Mutating a nanobody against a DUF2605 domain-containing protein from Synechococcales

Target sequence: MGFSSPTPEPQSPGVLLDQLLGSLLDDFSSWFERGLLLLDHCPEAVMPQDQQLILRDHLVQARKELCAATSLRQAAPIPMALEMETLAPWHQLVLSVWNLSAALRRHGVALP

Starting nanobody, numbered sequentially like the target: EVQLVESGGGLVQAGGSLRLSCVASGIDISTAHMAWYRQPPGNERDWVATIYKEVAIYADSVKGRFTVSRDNAKNTLYLQMNSLEPEDTATYYCWDFKRMIWGQGTLVTVSS

Folding the sequences together gives this model.
């Protein structure tokens, strides 16, 4: 048996969670910024305007949530309880941005 | 060029278990921010789980039943799925947050 125990390397649980949260916030920030940029280049033929407004609203709201989480983390140790009700929609939003990027490429739109 | 290849899917009865694999090339998964997503038949993809280093977080629908792990020597990400339910039927994909590449996915069918 090559692996029998789930015990990780010795490290404070708070440090490991902080490293994960920092990485998540950075990656989400990059995706949400990309999503807004892609919408700025999105013709009606790729995504109807009403759908663009909905996605933009979701991205703007998610960026506000992300900024709040980042500020809290920087001002004091972040509690271990970042809500899964926040994280799950962010993961779905990343998928929406990826789908938009793929659709723009299929339609030959130059992407930044 | 990054490539992710999922495998290990199949037909399983409710209550059963499966382990999925995602073999990566072009990235080092030991430091990558990775996730599993799934696409139920006729539906959009949904987030399942995320892993960074030694820490994983899970969607509520799979928490306690699914476990993400990796073998850094094989550059492979795993999803151990236990207590499977018909609602877990989907094509499962692995994802690198910094890339825009999916593999073909691997189909899991859970019969009642």
């Amino acid at each position: 048996m090559g692996f029998s125990s789930p015990t990780p390397e010795p490290q404070s649980p708070g440090v490991l969670l902080d490293q994960l949260l920092g990485s998540l916030l950075d990656d989400f920030s990059s995706w949400f910024e990309r999503g807004l940029l892609l919408l700025d280049h999105c013709p009606e033929a790729v995504m109807p305007q009403d759908q663009q407004l909905i996605l933009r609203d979701h991205l703007v709201q998610a960026r506000k949530e992300l900024c709040a989480a980042t500020s809290l983390r920087q001002a004091a140790p972040i509690p271990m309880a970042l809500e899964m009700e926040t994280l799950a929609p962010w993961h779905q939003l990343v998928l929406s941005v990826w789908n938009l990027s793929a659709a723009l490429r299929r339609h030959g739109v130059a992407l930044p | 060029e990054v490539q992710l290849v999922e495998s290990g899917g199949g037909l399983v009865q409710a209550g059963g278990s499966l382990r999925l694999s995602c073999v990566a090339s072009g990235i080092d998964i030991s430091t990558a921010h990775m996730a599993w997503y799934r696409q139920p038949p006729g539906n959009e993809r949904d987030w399942v789980a995320t892993i960074y280093k030694e820490v994983a977080i899970y969607a509520d629908s799979v928490k306690g039943r699914f476990t993400v792990s990796r073998d850094n020597a094989k550059n492979t990400l795993y999803l151990q799925m236990n207590s499977l339910e018909p609602e877990d039927t989907a094509t499962y994909y692995c994802w690198d947050f910094k890339r825009m590449i999916w593999g073909q996915g691997t189909l899991v069918t859970v019969s009642s």

Every structure and binding outcome here is predicted, and nothing has been measured.

The first mutant changes binder Tyr52 to Phe, Tyr58 to Thr and Phe97 to Tyr. On the target, Tyr52 rests against Leu20 and Ser23, Tyr58 grazes Met84, and Phe97 contacts Asp27, Phe28, Trp31, His91 and Val94. On this prediction, the mutations would make binding much weaker. No reliable complex emerges, so the cause is unclear. The starting design remains the current lead.

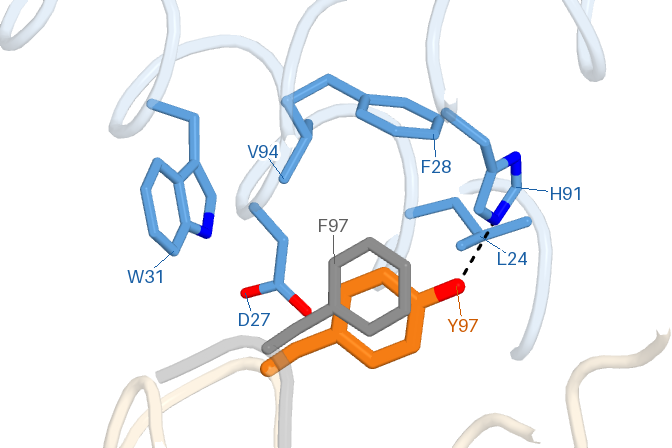
Phe97 to Tyr near target Phe28, Trp31 and His91, with the old side chain gray, the new one orange and target residues blue. Dashes in these pictures mark polar contacts in a single prediction; the text counts only contacts that most of the models share.

Next come Asp28 to Asn, Ala32 to Ser and Val55 to Gly. Only Val55 has steady target contacts, with Leu16 and Leu20. Together they leave the modelled interaction about the same, and none is kept. Gly55 only brushes Leu20, suggesting that valine's packing contributes little.

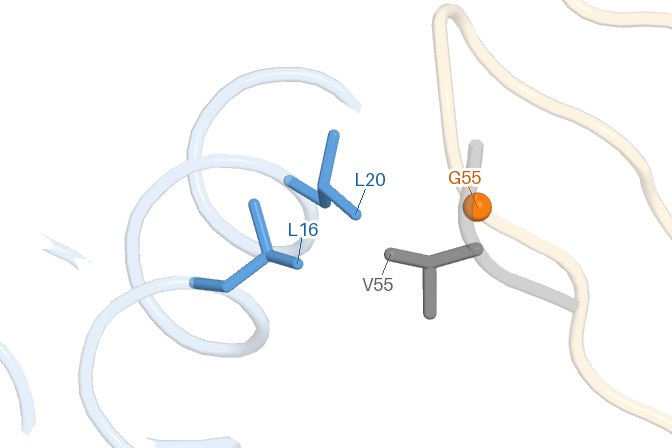
Val55 to Gly beside target Leu16 and Leu20.

Val55 to Met alone alters the same contact with target Leu16 and Leu20. The predicted effect is roughly affinity-neutral, so the current lead stands. Methionine trades Leu16 for Leu24, apparently an even exchange.

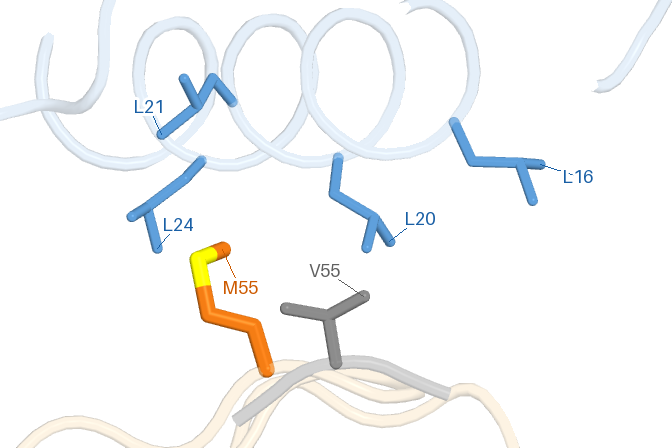
Val55 to Met with target Leu16, Leu20, Leu21 and Leu24.

Val55 to Met returns with Tyr52 to Val and Lys53 to Gly, all in CDR2. Tyr52 lies on target Leu20 and Ser23, while Lys53 has no steady partner. This mutant should bind more avidly, by the prediction, and becomes the current lead. Val52 meets target Leu20 and Leu24, Gly53 skims Leu20, and Met55 covers Leu17, Leu20 and Leu21. Smaller neighbors may let the flexible, hydrophobic methionine settle among these leucines, since it gained nothing alone.

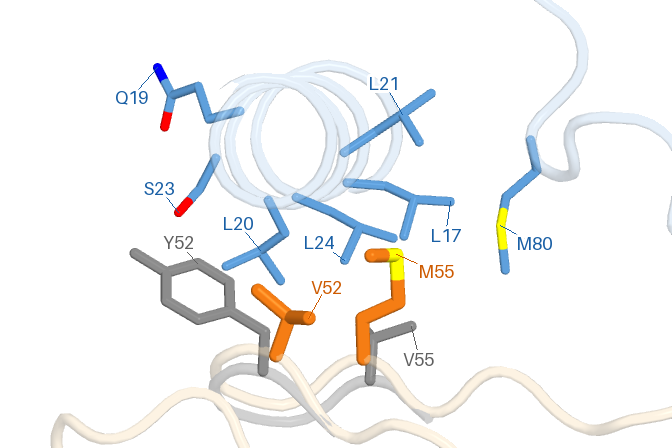
Val55 to Met and Tyr52 to Val against target Leu17, Leu20, Leu21 and Leu24.

The next mutant combines Thr50 to Val with Phe97 to Leu. Thr50, in CDR2, hydrogen-bonds to target His91, and Phe97, in CDR3, contacts target Phe28, Trp31 and His91. The pair is predicted to make binding much weaker and is dropped. Val50 touches His91 but has no hydroxyl to bond with it, and Leu97 lies against Asp27 and Trp31, away from Phe28 and His91. Either loss could be responsible.

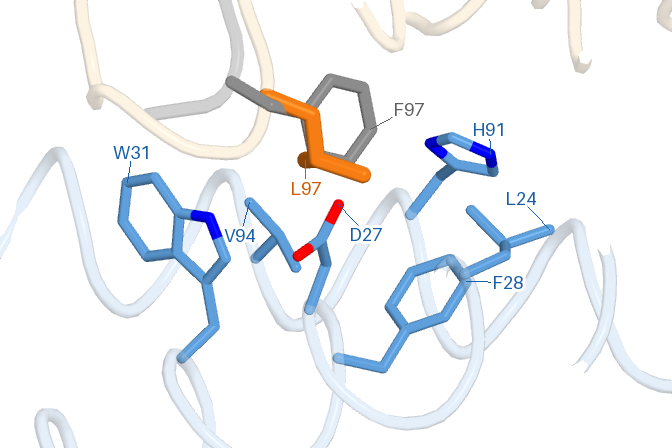
Phe97 to Leu near target Asp27, Phe28, Trp31 and His91.

Lys98 to Asn and Met100 to Glu both lie in CDR3. Lys98 forms a salt bridge with target Asp27, while Met100 leans on target Trp31 and bonds to target Trp98 through its backbone. The two strengthen the computed interaction and join the current lead. Asn98 only grazes Asp27, but Glu100 keeps the backbone bond, packs against Trp98 and pairs with target Arg105. The new salt bridge plausibly outweighs the old one, though neither mutation is tested alone.

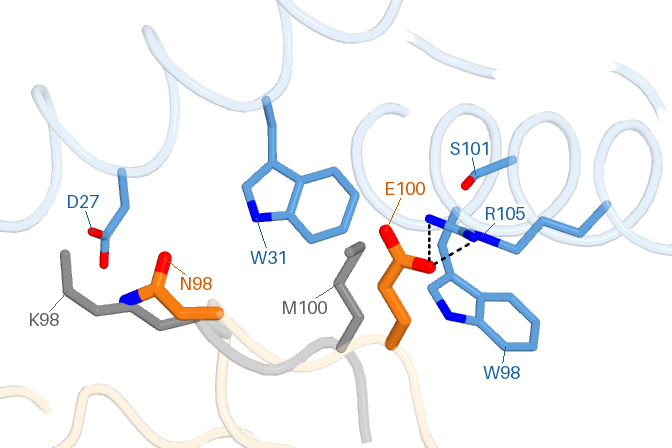
Met100 to Glu and Lys98 to Asn with target Asp27, Trp31, Trp98 and Arg105.

Thr50 to Leu replaces a residue that both touches and hydrogen-bonds to target His91. The prediction marks it as strongly affinity-reducing, and Thr50 stays. Leucine keeps the touch without the bond, and binder Trp47 loses its own bond to His91, although binder Tyr37 gains one to the ring. As valine hinted, this site seems to need a polar partner for the histidine.

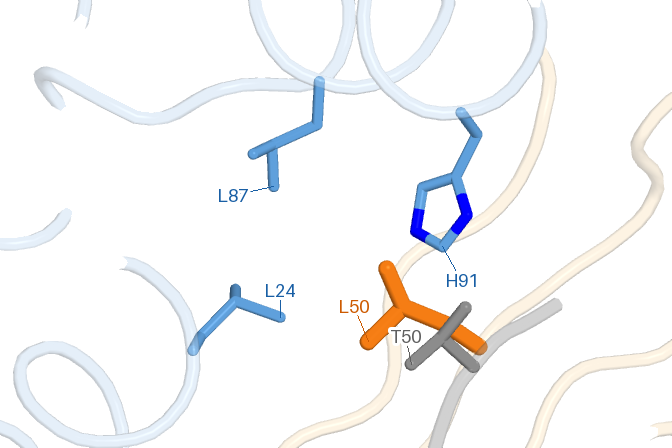
Thr50 to Leu beside target Leu24, Leu87 and His91.

Another mutant carries Phe97 to Leu, Asn98 to His and Arg99 to Val. On the target, Phe97 contacts Asp27, Phe28 and Trp31, Asn98 brushes Asp27, and Arg99 brushes Trp31. This binder is expected to hold less avidly than the current lead and is set aside. His98 gains a hydrogen bond to Asp27, Val99 stays marginal, and Leu97 reaches Phe28 and His91. Losing the aromatic ring may be the cost, but the contacts do not settle it.

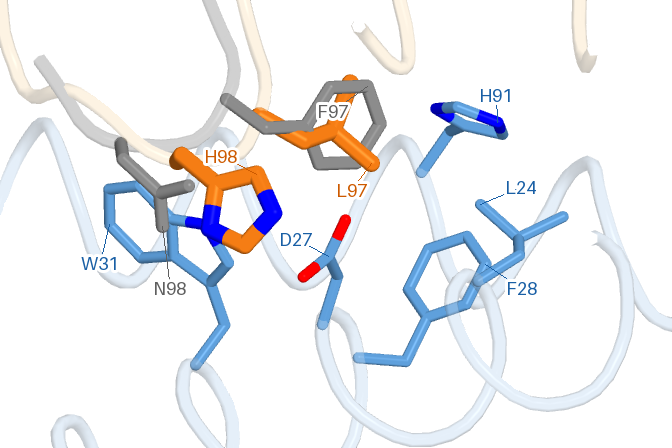
Phe97 to Leu and Asn98 to His near target Asp27, Phe28, Trp31 and His91.

Gly53 to Leu, Tyr58 to Thr and Phe97 to His follow. Gly53 and Tyr58 lightly touch target Leu20 and Met84 respectively, and Phe97 sits by target Asp27, Phe28 and Trp31. On this prediction, binding would be far weaker, so the current lead is unchanged. The complex is too uncertain to show contacts. As in the first mutant, a more polar ring at 97 is one suspect.

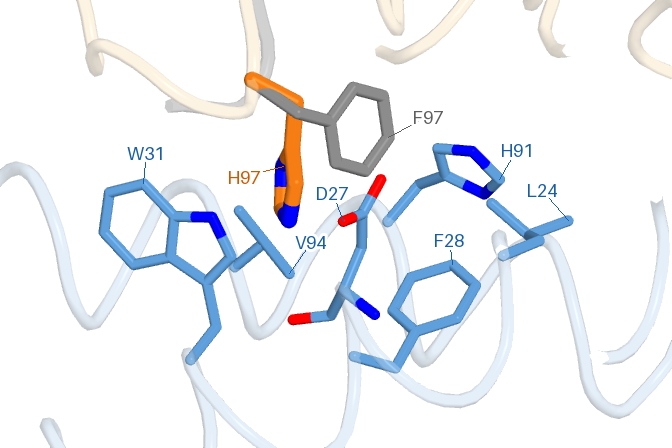
Phe97 to His, laid onto the current lead's pose, with target Phe28, Trp31, His91 and Val94.

Thr50 to Glu again changes the binder's hydrogen-bonding partner for target His91. It strengthens the predicted interaction and is carried forward. Glutamate keeps both bond and packing, while binder Tyr37 now bonds to and packs against His91, and binder Trp47 reaches target Leu87. Binder His33 gives up target Ser23. A long side chain ending in a carboxylate probably suits the histidine, especially if that ring carries some positive charge.

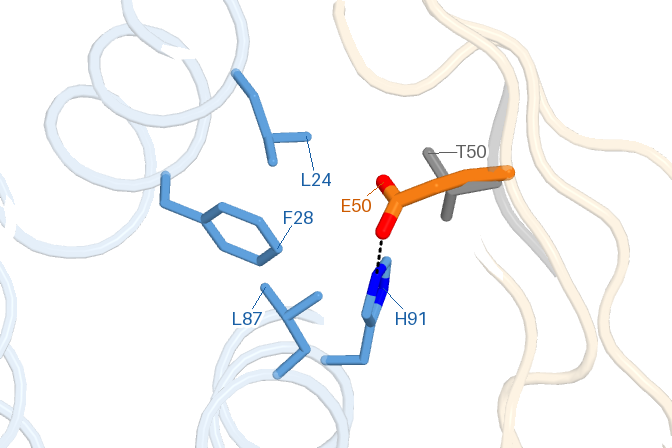
Thr50 to Glu with target Leu24, Phe28, Leu87 and His91.

Glu50 to Asp is combined with Tyr58 to Asp and Phe97 to Leu. Glu50 bonds to target His91, Tyr58 skims target Met84, and Phe97 now spans target Asp27, Phe28, Trp31, His91 and Val94. The set is computed to be affinity-reducing and is not kept. Asp50 preserves the His91 contacts and Asp58 has no steady partner. Leu97 retains only His91 and its backbone bond to Trp31, making lost packing the likeliest cause.

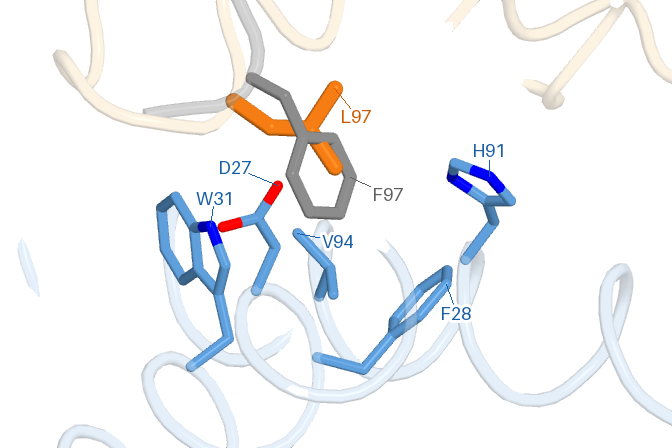
Phe97 to Leu among target Asp27, Phe28, Trp31, His91 and Val94.

His33 to Trp comes with Met55 to Val. His33, in CDR1, hydrogen-bonds to target Asp27, and Met55 covers target Leu17, Leu20, Leu21 and Leu24. The mutant should bind far less avidly, according to the prediction, and the current lead stands. No dependable pose is found. Bulky tryptophan may crowd the interface, or valine may fall short in the remodelled CDR2.

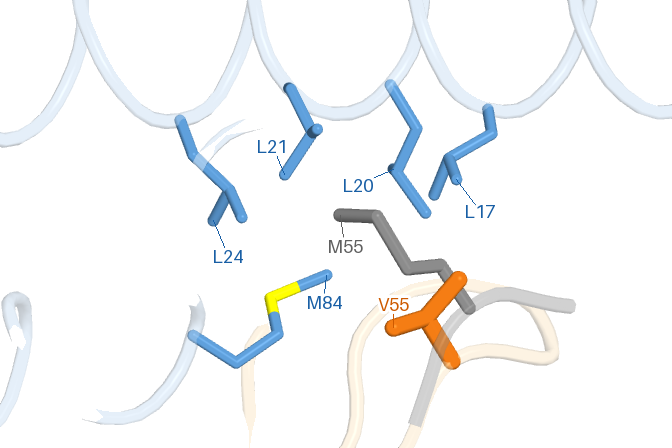
Met55 to Val facing target Leu17, Leu20, Leu21 and Leu24.

Ile57 to Val and Tyr58 to Ala shorten adjacent CDR2 side chains. Ile57 rests on target Met84 and Leu87, and Tyr58 just reaches Met84. Predicted binding is about the same, and neither is adopted. Val57 keeps Leu87 and both positions lose Met84, so those contacts appear dispensable.

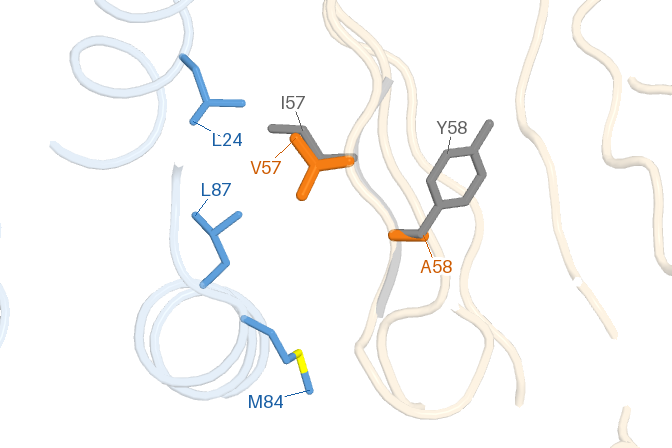
Ile57 to Val and Tyr58 to Ala near target Met84 and Leu87.

Glu50 to Gln and Glu100 to Val are made together. Glu50 engages target His91, while Glu100 lies against target Trp98 and pairs with Arg105. The mutations weaken the modelled interaction, so both glutamates stay. Gln50 still bonds to His91 but no longer packs against it, and Val100 keeps Trp98 without the salt bridge. Binder Asn98 also loses a hydrogen bond it makes to target Asp27 in the current lead. Either missing charge could matter.

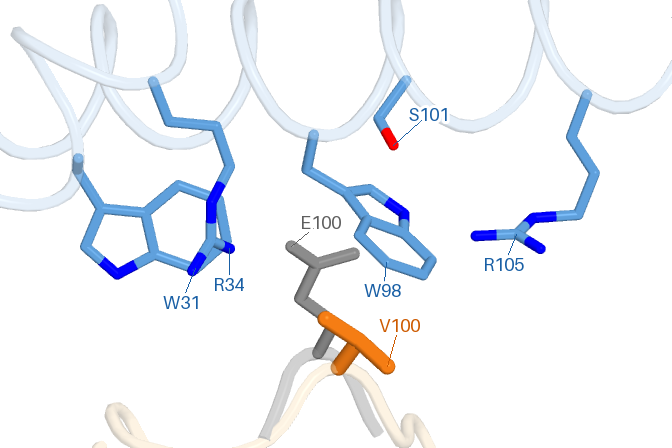
Glu100 to Val with target Trp31, Trp98 and Arg105.

Val52 to Asn is paired with Glu100 to Tyr. Val52 lightly touches target Leu20, Ser23 and Leu24, and Glu100 holds target Trp98 and Arg105. The prediction classes the pair as affinity-reducing, and it is discarded. Asn52 bonds to the Leu20 backbone, and Tyr100 packs against Trp31 and Trp98. Aromatic packing may not repay the lost salt bridge, though a polar residue beside the leucines could also cost something.

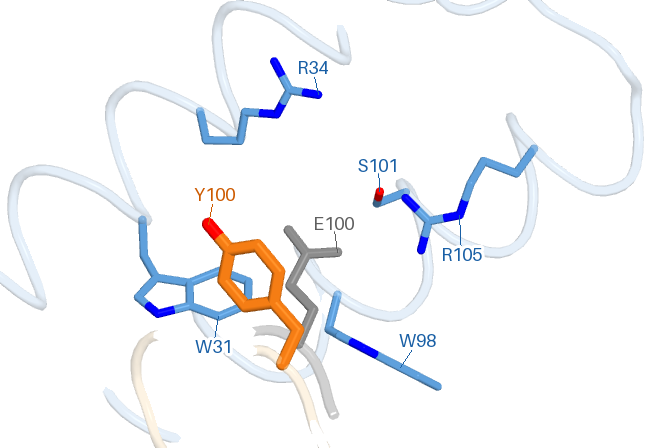
Glu100 to Tyr with target Trp31, Trp98 and Arg105.

Gly53 to Asp accompanies Phe97 to Ala. Gly53 grazes target Leu20, and Phe97 lies among target Asp27, Phe28, Trp31, His91 and Val94. This binder is expected to hold far less avidly than the current lead and is dropped. Ala97 touches only Trp31, Asp53 places a charge against Leu20, and binder Asn98 loses its bond to target Asp27. The emptied aromatic pocket is probably a large part of the loss.

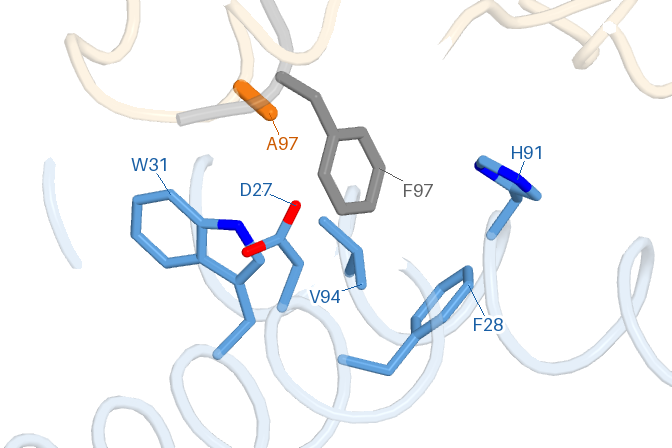
Phe97 to Ala among target Asp27, Phe28, Trp31, His91 and Val94.

The best design overall carries Thr50 to Glu, Tyr52 to Val, Lys53 to Gly, Val55 to Met, Lys98 to Asn and Met100 to Glu. It is predicted to bind far better than the start, with a confidently modelled interface.

Final sequence: EVQLVESGGGLVQAGGSLRLSCVASGIDISTAHMAWYRQPPGNERDWVAEIVGEMAIYADSVKGRFTVSRDNAKNTLYLQMNSLEPEDTATYYCWDFNREIWGQGTLVTVSS

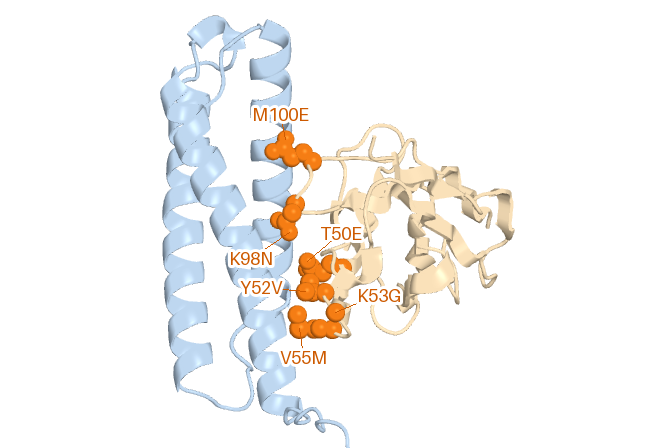
The final complex, with the target pale blue, the binder pale orange and side chains that differ from the start as orange spheres.

Against this helical surface, the predictions favor Phe at binder position 97, among target Phe28, Trp31, His91 and Val94. Every mutant replacing it fares worse, although each has other mutations too. Target His91 favors a hydrogen-bonding partner at binder position 50, best of those tried Glu, supported by framework Tyr37 and Trp47. Target Leu17, Leu20, Leu21 and Leu24 suit Met55 when it comes with the smaller Val52 and Gly53, and target Arg105 appears to reward an acid at binder position 100.

Binder His33 and Asn98 supply hydrogen bonds to target Asp27, while binder Trp95 and Trp102 pack against target Trp31 and Trp98 respectively. Binder positions 57 and 58 tolerate trimming. The predictions argue against a purely hydrophobic residue at 50 and, less directly, against smaller or more polar residues at 97 and an uncharged one at 100.